Researcher: An arginine on one helix of the target holds the nanobody's CDR3 loop by both a salt bridge and a backbone hydrogen bond. The target is Complexin-2 from Eubacterium, possibly just one domain of it.

Target sequence: MNKFITVYNIMLFVWHAVSEYKDRDISDDAVCEEMVRELNGICRAYPEEHEKSLVRTIATAIMEYIYEK

Starting nanobody: QVQLQESGGGLVQAGGSLRLSCAASGGLIRFYTMAWFRQAPGKAREFAAGISPSGSETDYEDSVKGRFTISRDNAKNTMYLQMNSLKPEDTAVYYCAALFLSLSDDLSIQDEYHYWGKGTQVTVSS

The predicted pose of the binder on its target:
């Protein structure tokens, strides 16, 4: 379908998933595992390898910005 | 970008032990599936051991099961491979690797691992 719509939806799904954890303690391994599993679910929802790669790239960039120095 | 650095390799006699370490920087390994792969001379690189982000899931290649133990310390941002009862067949370069957002539940799929260390040589003499 339209690639602009796909990018928009991927960004919304990733943002929503990450934002659910804004008040959670990411030093808790169980919380981290839950979060990774949710993001992994978004990646698996896209059948094309390029779309999976885009989800992974966006999620990684956002996570690194929020949780790393 | 996660950057990985292996250490602890060396020369050891058959039956001996070594502990490999994989120190990470530029990222928190608690979000990553981690693994050790190894490449023997003249052979393709192969999976040795893998571990989930929390450490709750581990997997081992059959030839190392019972002898090797993978572990992680997320607070120290480091992964380990304890290698016991070493055999000459274990001689290889050992690589640590990291994977964010797995496409499958199989920890052994080399092509899914995004970040790689440079490797550390393990040589087991008879």
């Amino acid at each position: 379908m339209n690639k602009f719509i796909t990018v928009y939806n991927i960004m919304l799904f990733v943002w929503h998933a990450v934002s659910e954890y804004k008040d959670r303690d990411i030093s808790d391994d169980a919380v981290c595992e839950e979060m990774v599993r949710e993001l992994n679910g978004i990646c698996r929802a896209y059948p094309e390898e390029h779309e999976k790669s885009l989800v992974r790239t966006i999620a990684t960039a956002i996570m690194e910005y929020i949780y790393e120095k | 970008q996660v950057q990985l650095q292996e250490s602890g390799g060396g020369l050891v006699q058959a039956g001996g032990s070594l502990r490999l370490s994989c120190a990470a920087s530029g990222g928190l390994i608690r979000f990553y599936t981690m693994a050790w792969f190894r490449q023997a001379p003249g052979k393709a690189r192969e999976f040795a051991a893998g571990i989930s982000p929390s450490g709750s899931e581990t997997d081992y290649e059959d030839s190392v099961k019972g002898r090797f133990t993978i572990s992680r310390d997320n607070a120290k941002n480091t992964m380990y491979l304890q290698m016991n009862s070493l055999k000459p067949e274990d001689t290889a370069v050992y690589y640590c690797a990291a994977l964010f957002l797995s496409l499958s539940d199989d920890l052994s799929i080399q092509d899914e691992y995004h970040y790689w260390g440079k490797g550390t040589q393990v040589t087991v003499s008879s």

How do they meet?

Modeller: The structures here are computed, and every verdict on binding is a prediction from a modelled interface, not a measurement. That arginine is target R44, paired with binder D105. Binder F100 and L101 lie against the target's helices, F31 in CDR1 sits in a largely hydrophobic patch, and CDR2 faces target D29 and E33. Each mutant is compared with the template, the best design so far.

Researcher: Binder S54 hydrogen-bonds to target E33 and touches D29, while binder L101 rests against target L39, N40 and R56. What does S54→R/L101→D do?

Modeller: It is expected to hurt badly, and the mutant cannot be placed reliably on the target. Putting a charge where leucine packed may be costly, as may losing the serine's hydrogen bond, but this pair cannot separate the effects.

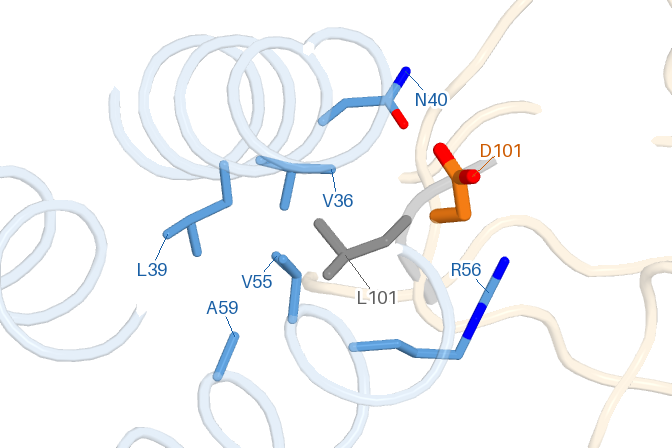
L101→D laid onto the earlier design's pose, with the old side chain gray, the new one orange, and target V36, L39, N40, V55, R56 and A59 blue. Only one of the repeated predictions is pictured each time, with dashes for its possible hydrogen bonds; the discussion ignores those that don't recur across predictions.

Researcher: Binder S102 bonds through its backbone to target N40. What about S102→D?

Modeller: Predicted binding stays about level. The backbone now reaches target R44 too, but the carboxylate finds no salt bridge, and gains and losses elsewhere may cancel. The template stays.

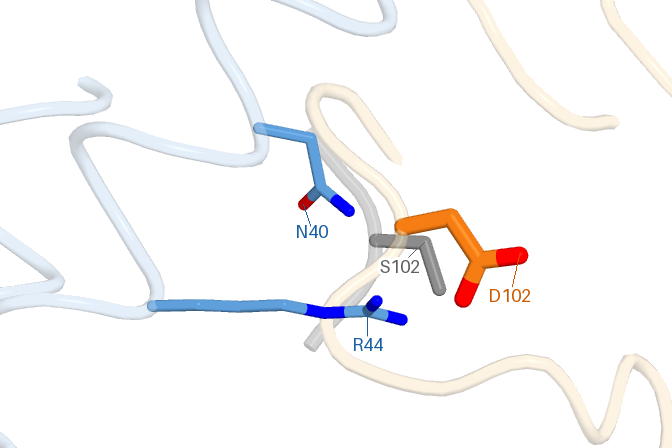
S102→D with target N40 and R44.

Researcher: And L101→E alone, replacing the leucine against target L39, N40 and R56?

Modeller: That is expected to hurt. No dependable pose emerges, so new contacts are unknown. The position probably prefers a nonpolar side chain, despite the target arginine beside it.

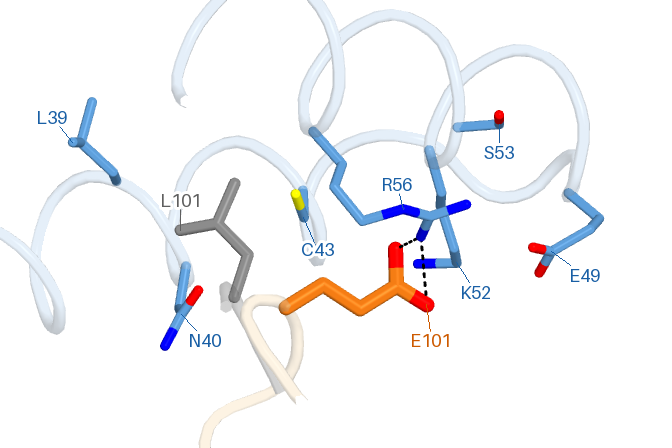
L101→E with target L39, N40, C43, E49, K52, S53 and R56.

Researcher: L28→T/L101→V changes that same leucine and another that only grazes target Y67 and E68. How does it fare?

Modeller: Little change is expected, and neither mutation is kept. Binder T28 remains peripheral, while V101 preserves the leucine's contacts and adds target C43. A smaller hydrophobic residue seems adequate there.

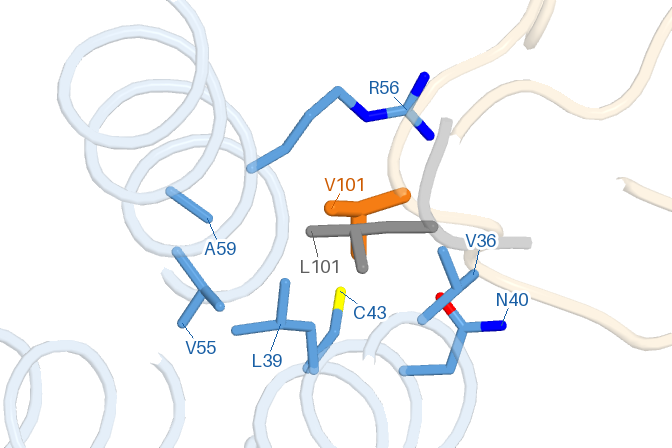
L101→V with target V36, L39, N40, C43, V55, R56 and A59.

Researcher: Binder S56 hydrogen-bonds to target E33. What happens with S56→H?

Modeller: The prediction is essentially unchanged, so serine stays. Histidine only brushes target E33, which suggests this particular hydrogen bond is dispensable.

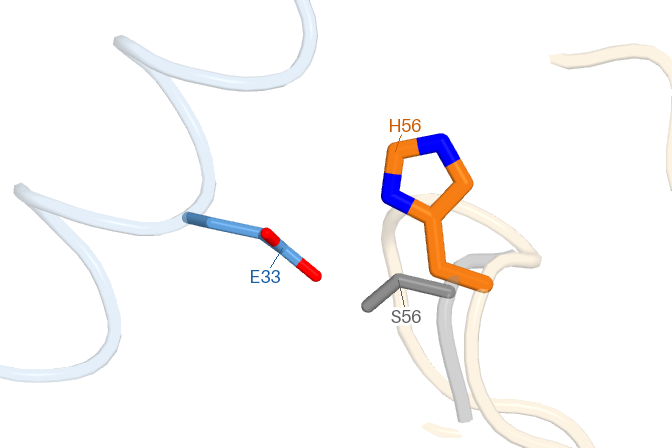
S56→H with target E33.

Researcher: Binder L103 leans on target K52. What does L103→D bring?

Modeller: It is expected to help greatly, and this mutant becomes the template. Aspartate still packs against target K52 and now forms a salt bridge with it, which probably outweighs the repulsion from nearby target E49. Packing shifts elsewhere too, with binder F31 reaching target M35, F100 reaching target M63, and L101 trading target N40 for C43.

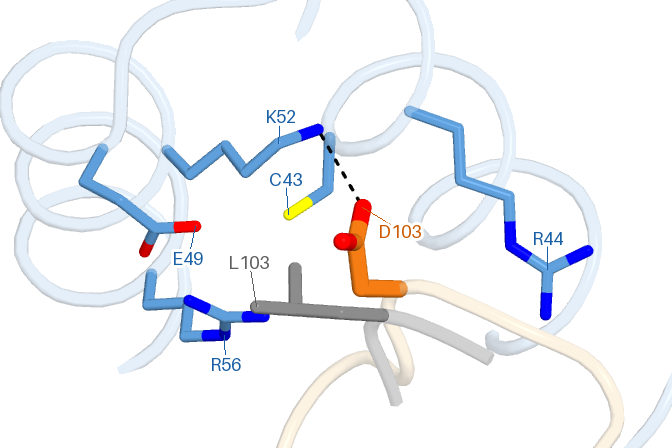
L103→D with target C43, R44, E49, K52 and R56.

Researcher: With binder D103 now paired to target K52, what about D103→Y?

Modeller: This one is expected to hurt severely. Tyrosine lies against target C43, K52 and R56 and bonds through its backbone to R44, but the salt bridge is gone, and binder S102 and S104 lose hydrogen bonds to target R44. Extra packing apparently cannot replace those polar contacts.

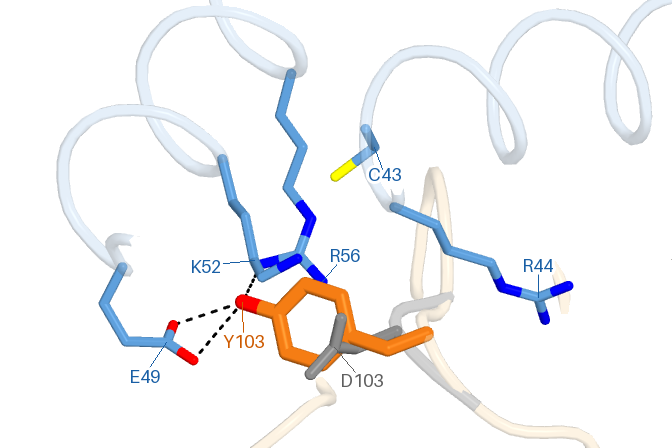
D103→Y with target C43, R44, E49, K52 and R56.

Researcher: Suppose that mutation comes with one at binder S102, which bonds to target N40 and R44. How does S102→D/D103→Y compare?

Modeller: It is predicted to roughly match the template, which is retained. Binder D102 forms salt bridges with target R44, K52 and R56, while Y103 turns to target N40. Since tyrosine alone is so costly, the aspartate appears to compensate. The loop seems to benefit from an acid that reaches target K52, from either position.

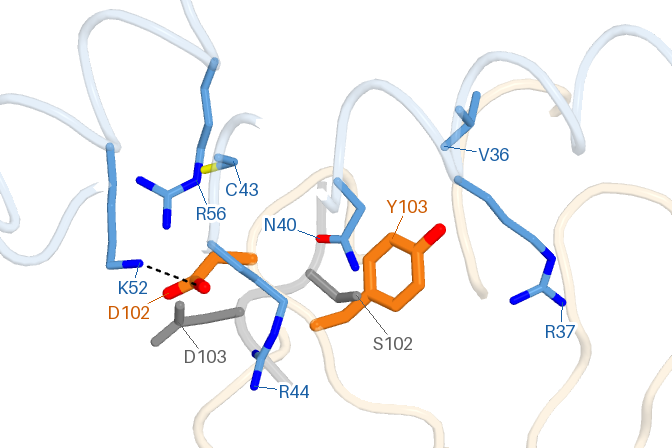
S102→D/D103→Y with target V36, R37, N40, C43, R44, K52 and R56.

Researcher: In CDR1, R30 bonds to the backbone of target I26, and F31 nestles among target I26, C32, M35, V36, M63 and Y67. What of R30→S/F31→T?

Modeller: The pair is expected to hurt a great deal, leaving no trustworthy pose. Small polar residues probably leave the hydrophobic patch unfilled, though the loss cannot be assigned to either mutation alone.

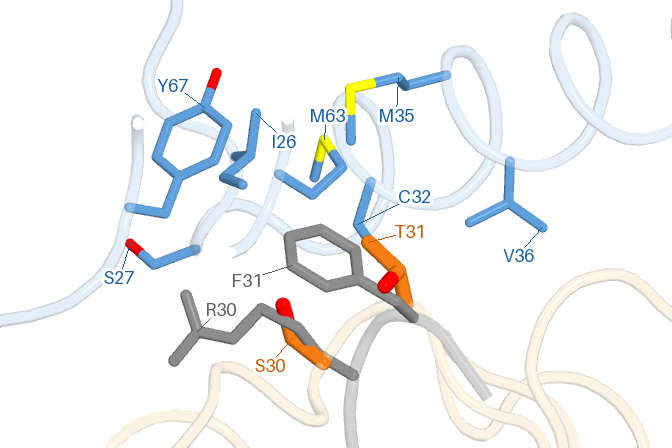
R30→S/F31→T with target I26, S27, C32, M35, V36, M63 and Y67.

Researcher: Binder S102 uses its backbone to reach target N40 and R44, and its hydroxyl also bonds to R44. What does S102→R do?

Modeller: It is expected to help, and joins the template. The backbone bonds persist, although the new arginine brings positive charge near target R44. Binder D103 gains a backbone bond to target R44, and binder P53 and S54 gain contacts with target E33 as S56 lets go. The arginine's own contacts don't explain the gain, so a subtle shift in fit may be responsible.

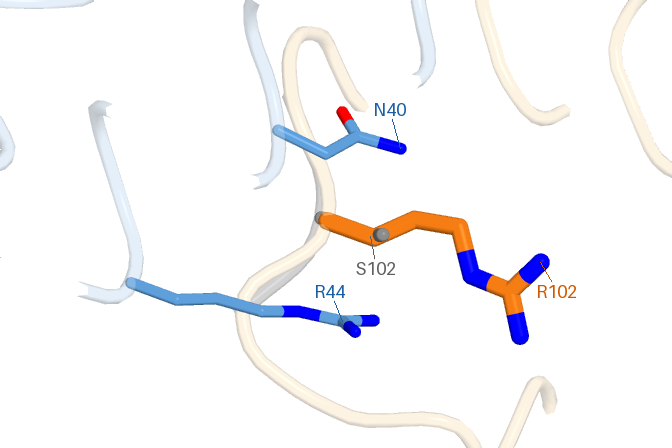
S102→R with target N40 and R44.

Researcher: Binder H114 sits against target R56. How about H114→Y?

Modeller: Tyrosine is expected to hurt sharply. It keeps no lasting contact with the target. The larger ring may not fit where histidine does, though the lost contact hardly accounts for so large an effect.

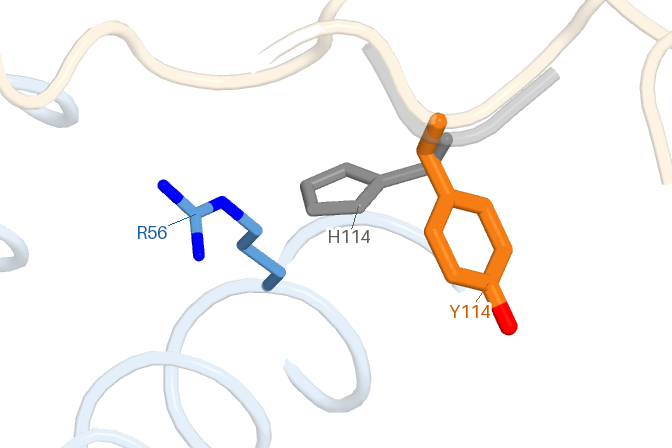
H114→Y with target R56.

Researcher: Binder T33 has no stable contact with the target. What follows from T33→P?

Modeller: It is expected to hurt. Proline makes no stable contact either, but binder P53 and S54 lose contacts with target E33, and binder N74 loses its hydrogen bond to target D29. Proline may distort the backbone supporting those neighbouring loops.

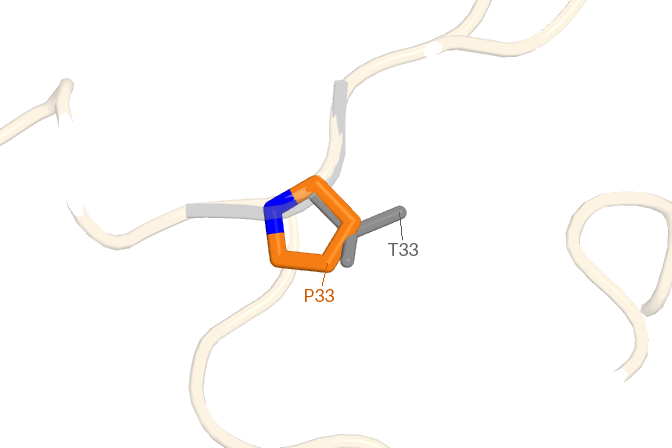
T33→P, with no target residue close enough to be drawn.

Researcher: Binder G27 skims target E68, and binder P53 rests on target E33. What about G27→P/P53→I?

Modeller: Together they are expected to help, and both enter the template. Binder P27 packs against target E64 and E68, and neighbouring L28 gains target T60, M63 and E64. Binder I53 covers target C32, E33 and V36 and makes a backbone bond to E33. Broader packing in both loops is a plausible cause, but neither mutation can be credited separately.

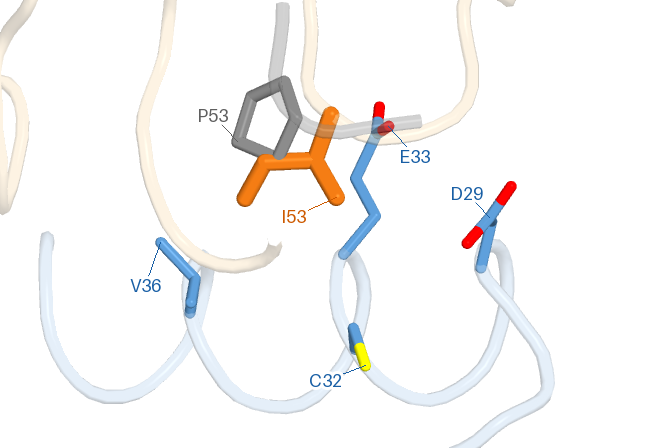
P53→I with target D29, C32, E33 and V36.

Researcher: And G55→S, where the binder's glycine hardly reaches target E33?

Modeller: No real difference is expected, and glycine stays. Serine is just as marginal, probably too far out to add anything.

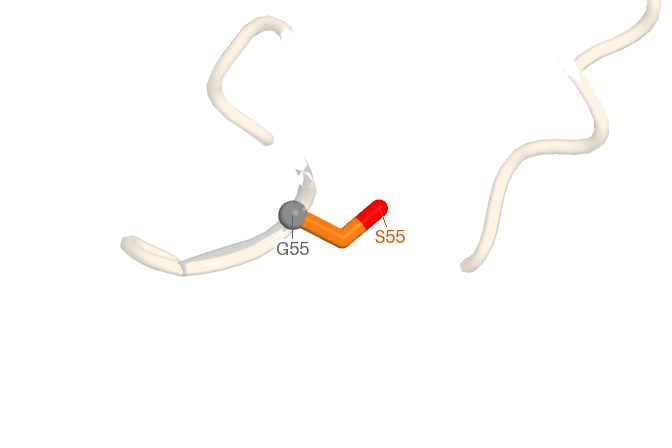
G55→S, with no target residue near enough to be drawn.

Researcher: Binder S54 touches target D29 and bonds to target E33 through both backbone and side chain. What does S54→P do?

Modeller: The mutation is expected to hurt. Proline keeps the packing but has neither a hydroxyl nor an amide hydrogen to donate. Binder S52 and I53 also lose their bonds to target E33, so a broken network is the likely cause.

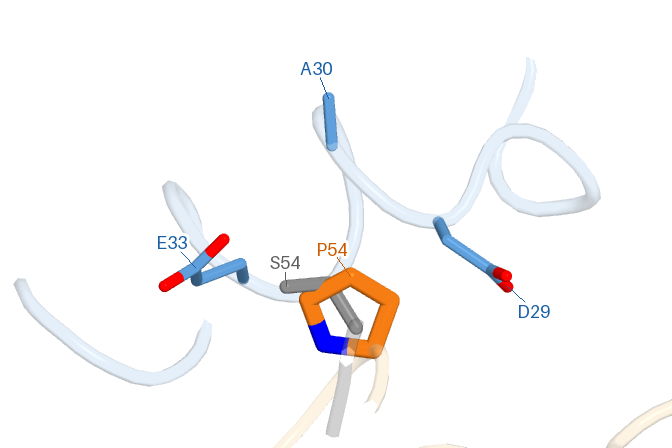
S54→P with target D29, A30 and E33.

Researcher: Binder S52 also hydrogen-bonds to target E33. How does S52→R fare?

Modeller: It is expected to hurt heavily. Arginine lies against target E33 without forming a salt bridge, and binder S54 and S56 lose their side-chain bonds to that glutamate. Binder E57 pairs with target R37 but also approaches the like charge of target E33. Bulk seems to disrupt this snug site, even with a complementary charge.

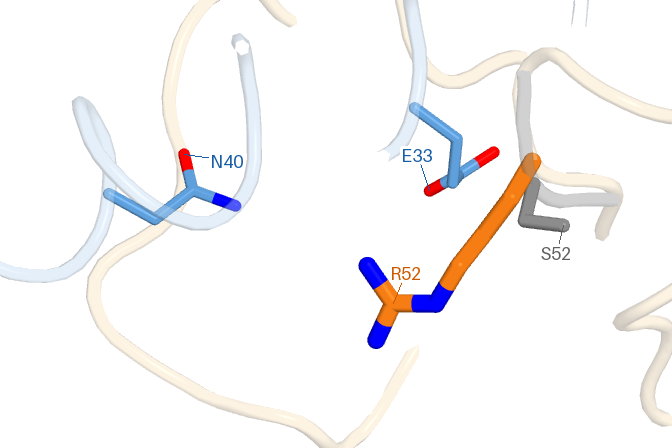
S52→R with target E33 and N40.

Researcher: Binder L101 now contacts target L39, C43 and R56. What about L101→I?

Modeller: The swap is predicted to be about neutral, so leucine remains. Isoleucine keeps the same packing and the backbone bond to target R56. As with valine, hydrophobic character seems to matter more than exact shape.

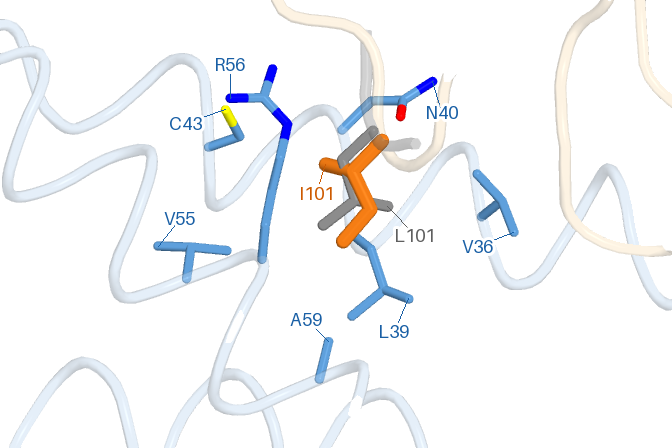
L101→I with target V36, L39, N40, C43, V55, R56 and A59.

Researcher: S52→I/I53→L replaces the serine bonded to target E33 and the isoleucine against target C32, E33 and V36. What is the prediction?

Modeller: The combination is expected to hurt. Binder I52 makes no steady contact, L53 touches only target E33, and S54 loses its hydrogen bonds there. Binder R30 gains a salt bridge to target D29, apparently too little to compensate. Either mutation, or both, could be loosening CDR2.

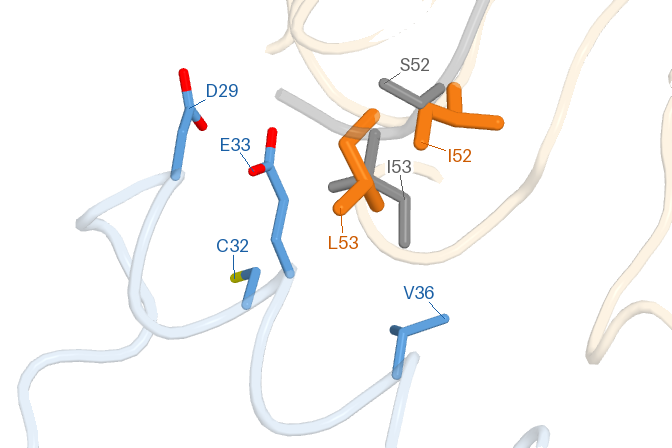
S52→I/I53→L with target D29, C32, E33 and V36.

Researcher: Which design comes out best overall?

Modeller: The one carrying G27→P/P53→I/S102→R/L103→D. It is predicted to bind far better than the start, with a confidently modelled interface.

Its sequence: QVQLQESGGGLVQAGGSLRLSCAASGPLIRFYTMAWFRQAPGKAREFAAGISISGSETDYEDSVKGRFTISRDNAKNTMYLQMNSLKPEDTAVYYCAALFLRDSDDLSIQDEYHYWGKGTQVTVSS

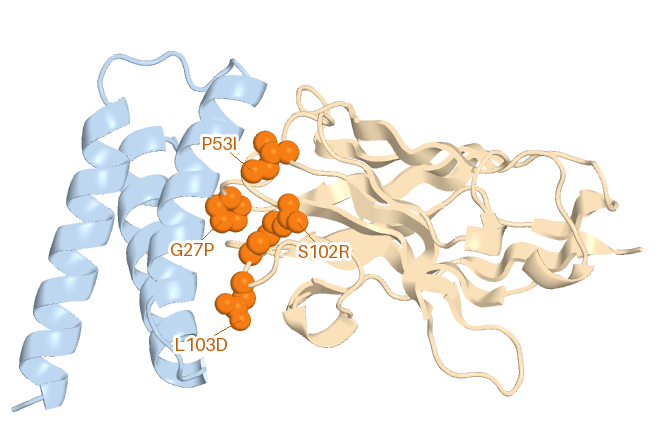
The whole final complex, with the target pale blue, the binder pale orange, and side chains that differ from the start as orange spheres.

Researcher: So what does this target want from a binder?

Modeller: In CDR3, the predictions favor an acid that reaches target K52, as binder D103 does, alongside binder D105 paired with target R44. They favor an aliphatic side chain at binder 101, beside the packed F100, and histidine over tyrosine at 114. Arginine is preferred at binder 102, although its hydrogen bonds come from the backbone and the reason is uncertain.

In CDR1, they favor keeping R30 and F31 together, with the aromatic ring in the target's hydrophobic patch. Binder P27 and I53 are favored as a pair that widens the packing. In CDR2, they favor small hydrogen-bond donors at 52 and 54 around target E33, while binder 55 and 56 appear more tolerant.

They argue against an acid at binder 101, bulk at 52, proline at 33 or 54, and removing the acid at 103 unless a neighbour takes over its salt bridge.